Mutating a minibinder against the ribonuclease P protein

The target was the protein component of ribonuclease P from Leptotrichiaceae.

Target sequence: METIKKSEVFSVIYNKGEKIHTKYTLIFKYIYTPTFGFVASKKIGNAVVRNRLKRIFREVVRLNMNKFSPYCAYVIVAKKTCSQDFETLKYEKIEKDILLGLKRHEKNFNKDNKNISKSHKK

Starting binder sequence: NLSPSQRKIRDNFFREFAKQKSVEGRIAFLEESLASFRQMAATATDPSDKAFAEKKVRLTEKLLANNKAALKAEKSQ

A model of the two together, with the target as the first chain:
């Protein structure tokens, strides 16, 4: 798994990437190359909390690589809900949350494309 | 639903793209791939093969543009 190393690449993804909202994460998706970034701000918690969340995110990606587009960069950002639920938050819950978000995004993208096509017919 | 041959082309493109370790290498691979997919779209006799090739042209154009933008951003330190 390649990880994003340069700040200018993060900036491009934040500014131009598609946003996928889940209960525990905000995921940026950008057609580029299959690379990953994992972010937990200081508002989420101390270093132990942030490092545990980032480690869980890495493991979700590693174990579910076939669910991610092979042409896209992704940045997975922890939401405050991770802090609120931290004592009960386990790998399996975050995995389900992220995968559901990816699945919903694929379906909504298809719906939005159909709606855009209909609006262009006139 | 991709045909077996279309799936092989997709999987090979993905595998070779993933091997590129620099933005310059990705751009060179994408430029070569774009020319190949454009030729495939231009010469396809089967509508399914033509549609497949045209989708690959559009994907490859997006990848190329975005990798060129990333290269420009890296050089603008």

Nothing here was measured experimentally; all structures and binding effects are computational predictions.

The first step was R10→G + N66→F. On the binder's first helix, R10 only grazed target Y71. On its third, N66 packed against target Y30 and hydrogen-bonded to both Y30 and the backbone of I31. Predicted binding showed a large loss relative to the starting design, which stayed the current lead. The variant had no reliable pose. Phenylalanine cannot make asparagine's hydrogen bonds, and glycine tends to loosen a helix, so either could have hurt.

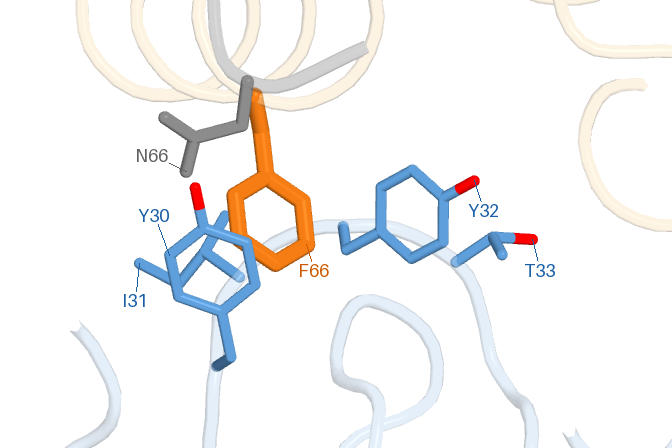
N66→F laid onto the lead's pose near target Y30 and I31, with the old side chain gray, the new one orange and target residues blue. Here and below, any dashes link polar atoms that lie close in one sampled model; the description keeps to bonds found in a majority of the models.

L59→F + K62→Y changed two third-helix residues, which rested on target Y71 and I31 respectively. With this pair, predicted binding weakened. No dependable placement emerged, though two added rings may have been too bulky for this face.

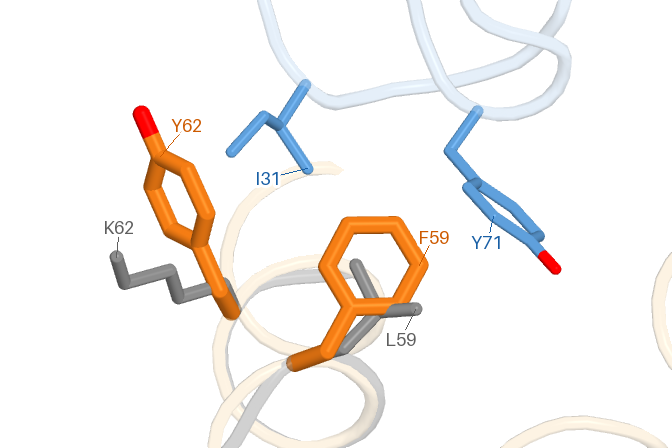
L59→F + K62→Y laid onto the lead's pose beside target I31 and Y71.

N66→W + E74→Q replaced the asparagine bonded to target Y30 and I31, along with a third-helix glutamate that formed a salt bridge with target K6. Modelled binding worsened sharply. The pose was uncertain, but giving up both the asparagine's hydrogen bonds and a charge pair was a plausible cost.

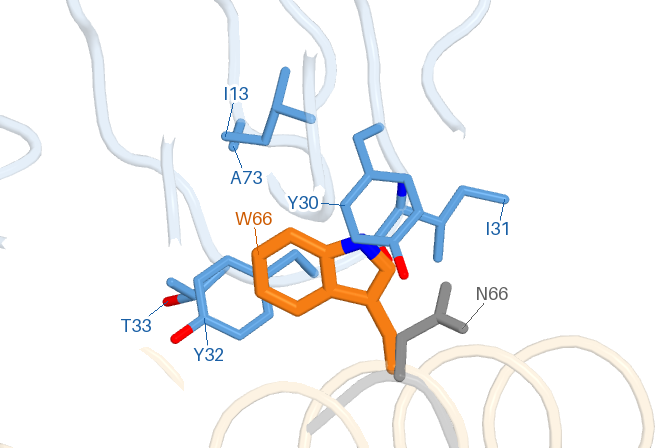
N66→W laid onto the lead's pose among target Y30, I31 and Y32.

R10→K exchanged one positive side chain for another where the binder brushed target Y71. This binder was a comparable predicted hit to the current lead and was not carried forward. Lysine touched Y71 just as lightly, which probably explained the tie.

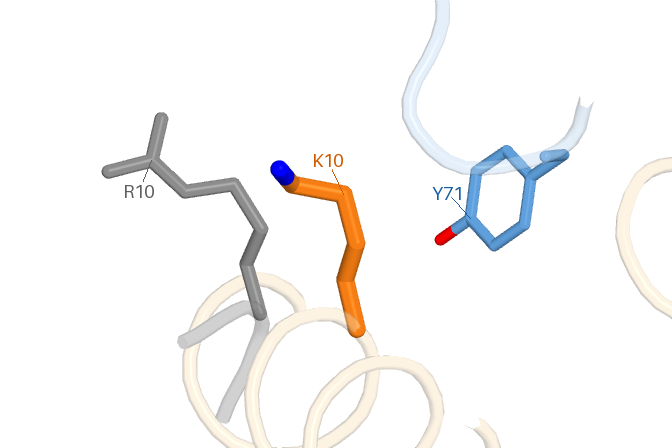
R10→K next to target Y71.

In F17→S + K21→H, the first-helix F17 had lain against target Y32, T33 and P34, while the binder's loop residue K21 had no steady partner. The computed result was a loss in binding relative to the current lead. No trustworthy pose was found, though serine would be expected to cover much less of that target loop.

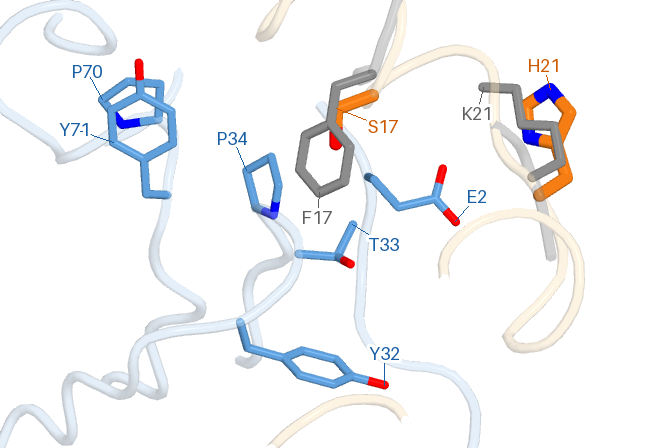
F17→S + K21→H with target residues including Y32, T33 and P34.

F17→M + R26→N altered the same phenylalanine and the second-helix R26, which hydrogen-bonded to target Y32 and leaned on T33. With these mutations, predicted binding weakened, and the new contacts could not be assigned. Methionine may have been a poor substitute for a flat ring, or asparagine too short to reach the target.

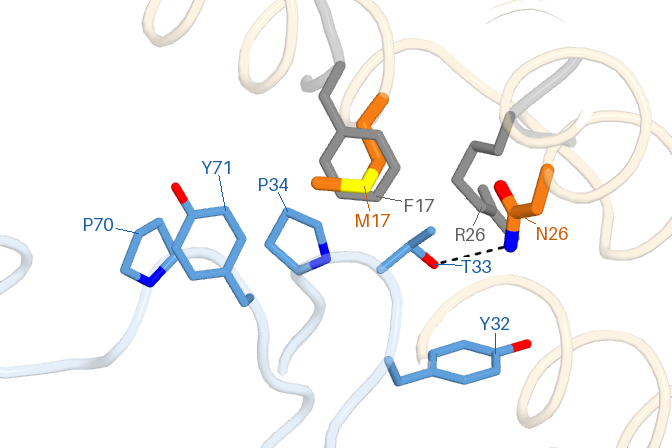
F17→M + R26→N near target Y32, T33 and P34.

R26→K + N66→I changed the arginine touching target Y32 and T33 and the asparagine bonded to target Y30 and I31. Predicted binding worsened greatly, with no convincing pose. Every variant lacking binder N66 had fallen steeply, suggesting that its amide mattered against the target's strand, although it was never mutated alone.

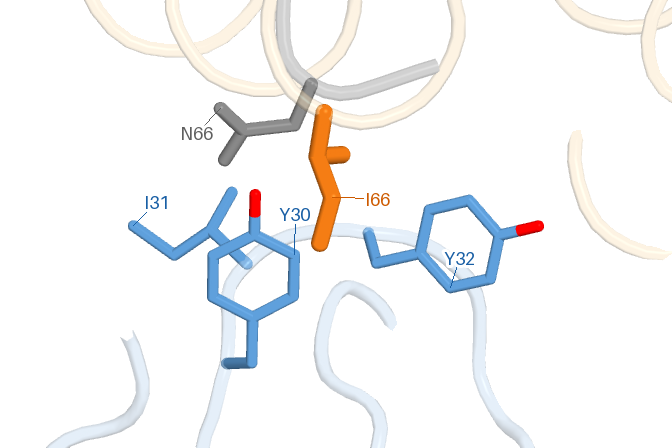
N66→I laid onto the lead's pose by target Y30, I31 and Y32.

R10→L + L63→V paired the light contact on target Y71 with a third-helix leucine nestled among target I31, Y32 and Y71. This binder was a weaker predicted hit than the current lead. Its placement was unresolved, but the shorter valine may have left a gap in that hydrophobic patch.

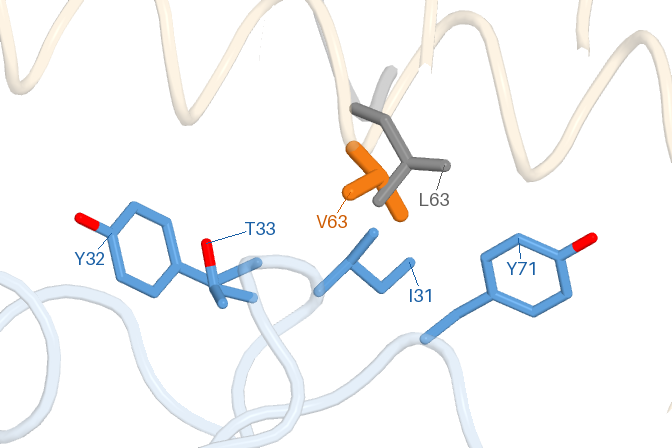
L63→V among target I31, Y32 and Y71.

L63→I + E74→M changed that leucine and the glutamate paired with target K6. The prediction was a loss in binding relative to the current lead, without a settled pose. Isoleucine matches leucine in size but branches closer to the backbone, so shape may have mattered, as may the missing negative charge.

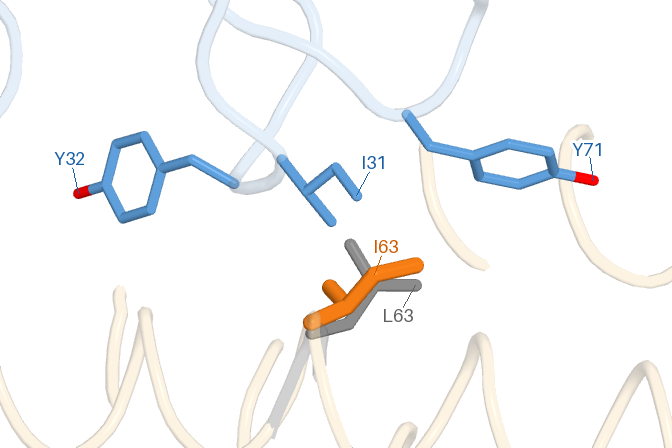
L63→I laid onto the lead's pose against target I31, Y32 and Y71.

S36→D + L63→H combined a second-helix serine that had no steady target contact with the leucine on target I31, Y32 and Y71. With both mutations, computed binding weakened. No pose was firm enough to explain why, though polar histidine was probably a poor match for that patch.

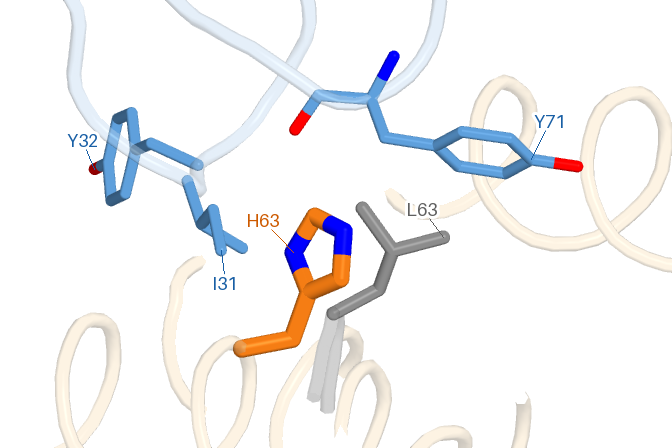
L63→H beside target I31, Y32 and Y71.

N12→G + F14→Q changed the first helix, where N12 had no lasting target contact and F14 sat against target P70 and Y71. Predicted binding improved greatly, and this variant became the current lead. Binder Q14 packed against the same two residues, and G12 still had no steady partner, so the contacts did not explain the gain. Glutamine may have suited a partly exposed site, but neither mutation was tested separately.

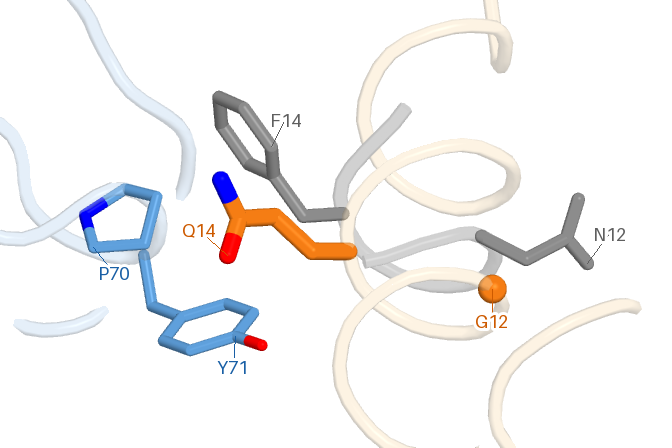
N12→G + F14→Q with target P70 and Y71.

On that background came K62→V + N67→Y. Binder K62 lay against target I31, while N67, also on the third helix, packed against target Y32 and hydrogen-bonded to its backbone. This binder was a far weaker predicted hit than the current lead and could not be placed reliably. Tyrosine may have been too large for the asparagine's site, and valine too short to reach I31.

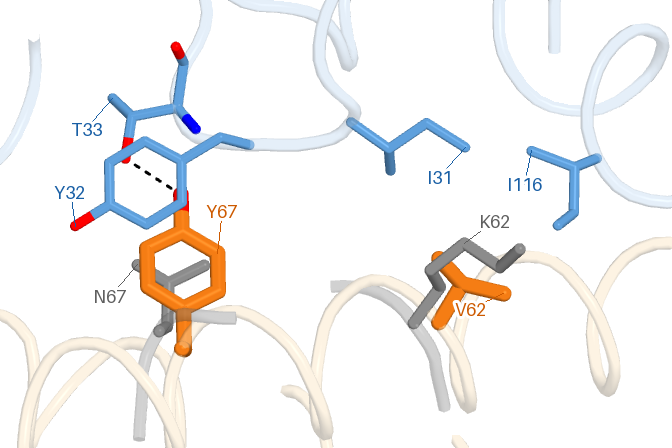
K62→V + N67→Y near target I31, Y32 and T33.

R26→K + E74→D kept both charges on shorter side chains. In the current lead, R26 hydrogen-bonded to target Y32 and rested on T33, while E74 now only skimmed target E8. The computed result was a large loss in binding. Binder K26 kept the T33 contact without the hydrogen bond, and D74 formed a salt bridge with target K6 but sat near the negative E8. Binder N67 also traded its bond to the Y32 backbone for one to T33. Charge repulsion and rearranged hydrogen bonds may together have outweighed the salt bridge.

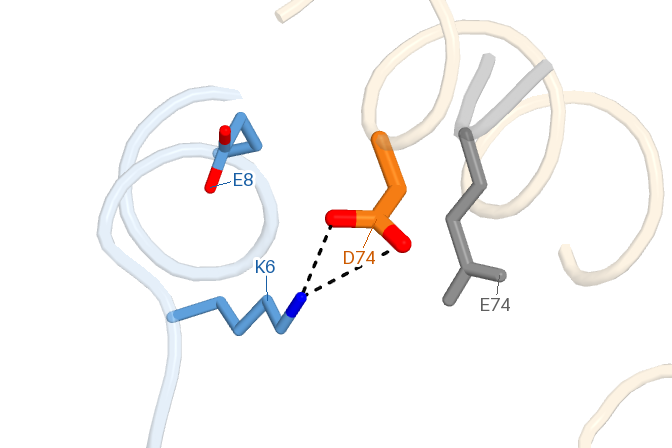
E74→D with target K6 and E8.

A69→E + E74→L changed a third-helix alanine with no steady partner and the glutamate skimming target E8. With this pair, predicted binding improved, and both mutations joined the current lead. Binder E69 formed a salt bridge with target K16, and L74 packed against target K6. The gain could have come from the new charge pair, from leucine meeting lysine's hydrocarbon stem, or from removing an acid near E8.

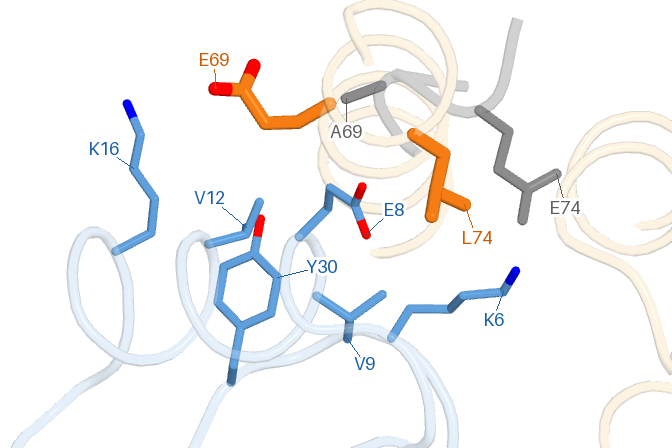
A69→E + E74→L with target residues including K6, E8 and K16.

A70→V enlarged a third-helix residue that touched target Y32. Modelled binding improved greatly, making this variant the current lead. Valine kept the Y32 contact and also reached target V12, probably filling hydrophobic space that alanine had left open. Binder R26 lost its hydrogen bond to Y32, so that bond appeared dispensable here.

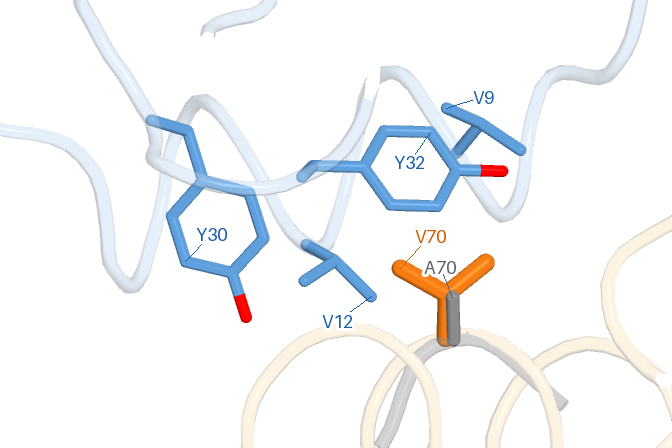
A70→V among target V9, V12, Y30 and Y32.

R26→A + V70→L trimmed the arginine resting on target T33 and lengthened the valine touching target V12 and Y32. This binder was a far weaker predicted hit than the current lead. Its A26 scarcely reached T33, while L70 added a contact with target V9. Elsewhere, binder Q14 gained a hydrogen bond to target Y71, binder F17 gained contact with target Y32, and binder L74 shifted from target K6 to E8. Hydrogen bonds from binder N67 to the target's Y32 backbone and from binder Q77 to target E8 disappeared. Leucine may have pushed the helix out of position, though losing the arginine could also have been responsible.

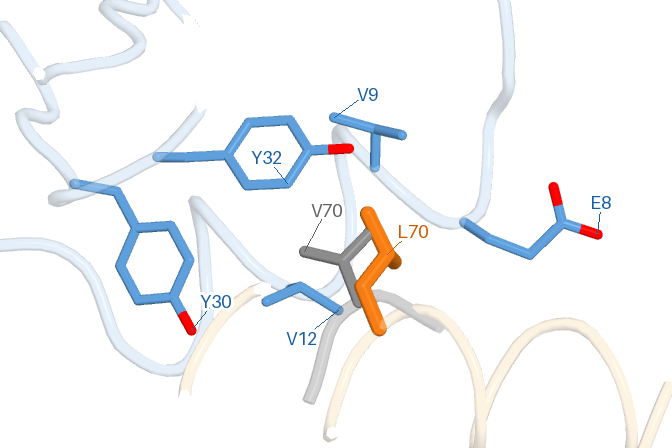
V70→L near target V9, V12 and Y32.

The best design overall carried N12→G + F14→Q + A69→E + A70→V + E74→L, and its predicted binding was far better than the start's, with a confidently modelled interface.

Final binder sequence: NLSPSQRKIRDGFQREFAKQKSVEGRIAFLEESLASFRQMAATATDPSDKAFAEKKVRLTEKLLANNKEVLKALKSQ

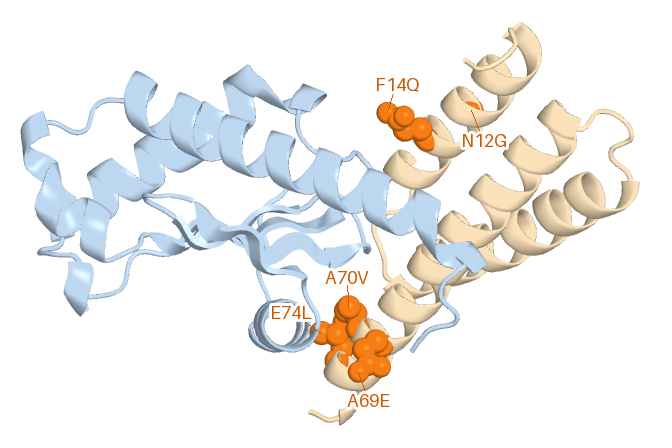
The whole final complex, with the target pale blue, the binder pale orange and side chains that differ from the start as orange spheres.

The predictions favored a binder whose third helix lay along target Y30, I31 and Y32. They favored asparagines at binder positions 66 and 67 to hydrogen-bond with the target backbone, and leucine at 63 to fit among target I31, Y32 and Y71, although all three preferences came from paired mutations. The clearest evidence was for valine over alanine at binder position 70, bridging target V12 and Y32.

Around that center, the favored design surrounded target Y71 with binder F13, Q14, F17 and L59, and kept the long side chains of binder R26 and K62 on target T33 and I31. Glutamate at 69 and leucine at 74 were favored as a pair, though the salt bridge to target K16 was not among the final contacts. The predictions argued against combinations that put hydrophobic or aromatic groups in place of the two asparagines, reshaped L63, removed the F17 ring, shortened R26, added rings at 59 and 62, set aspartate near target E8, or enlarged position 70 to leucine.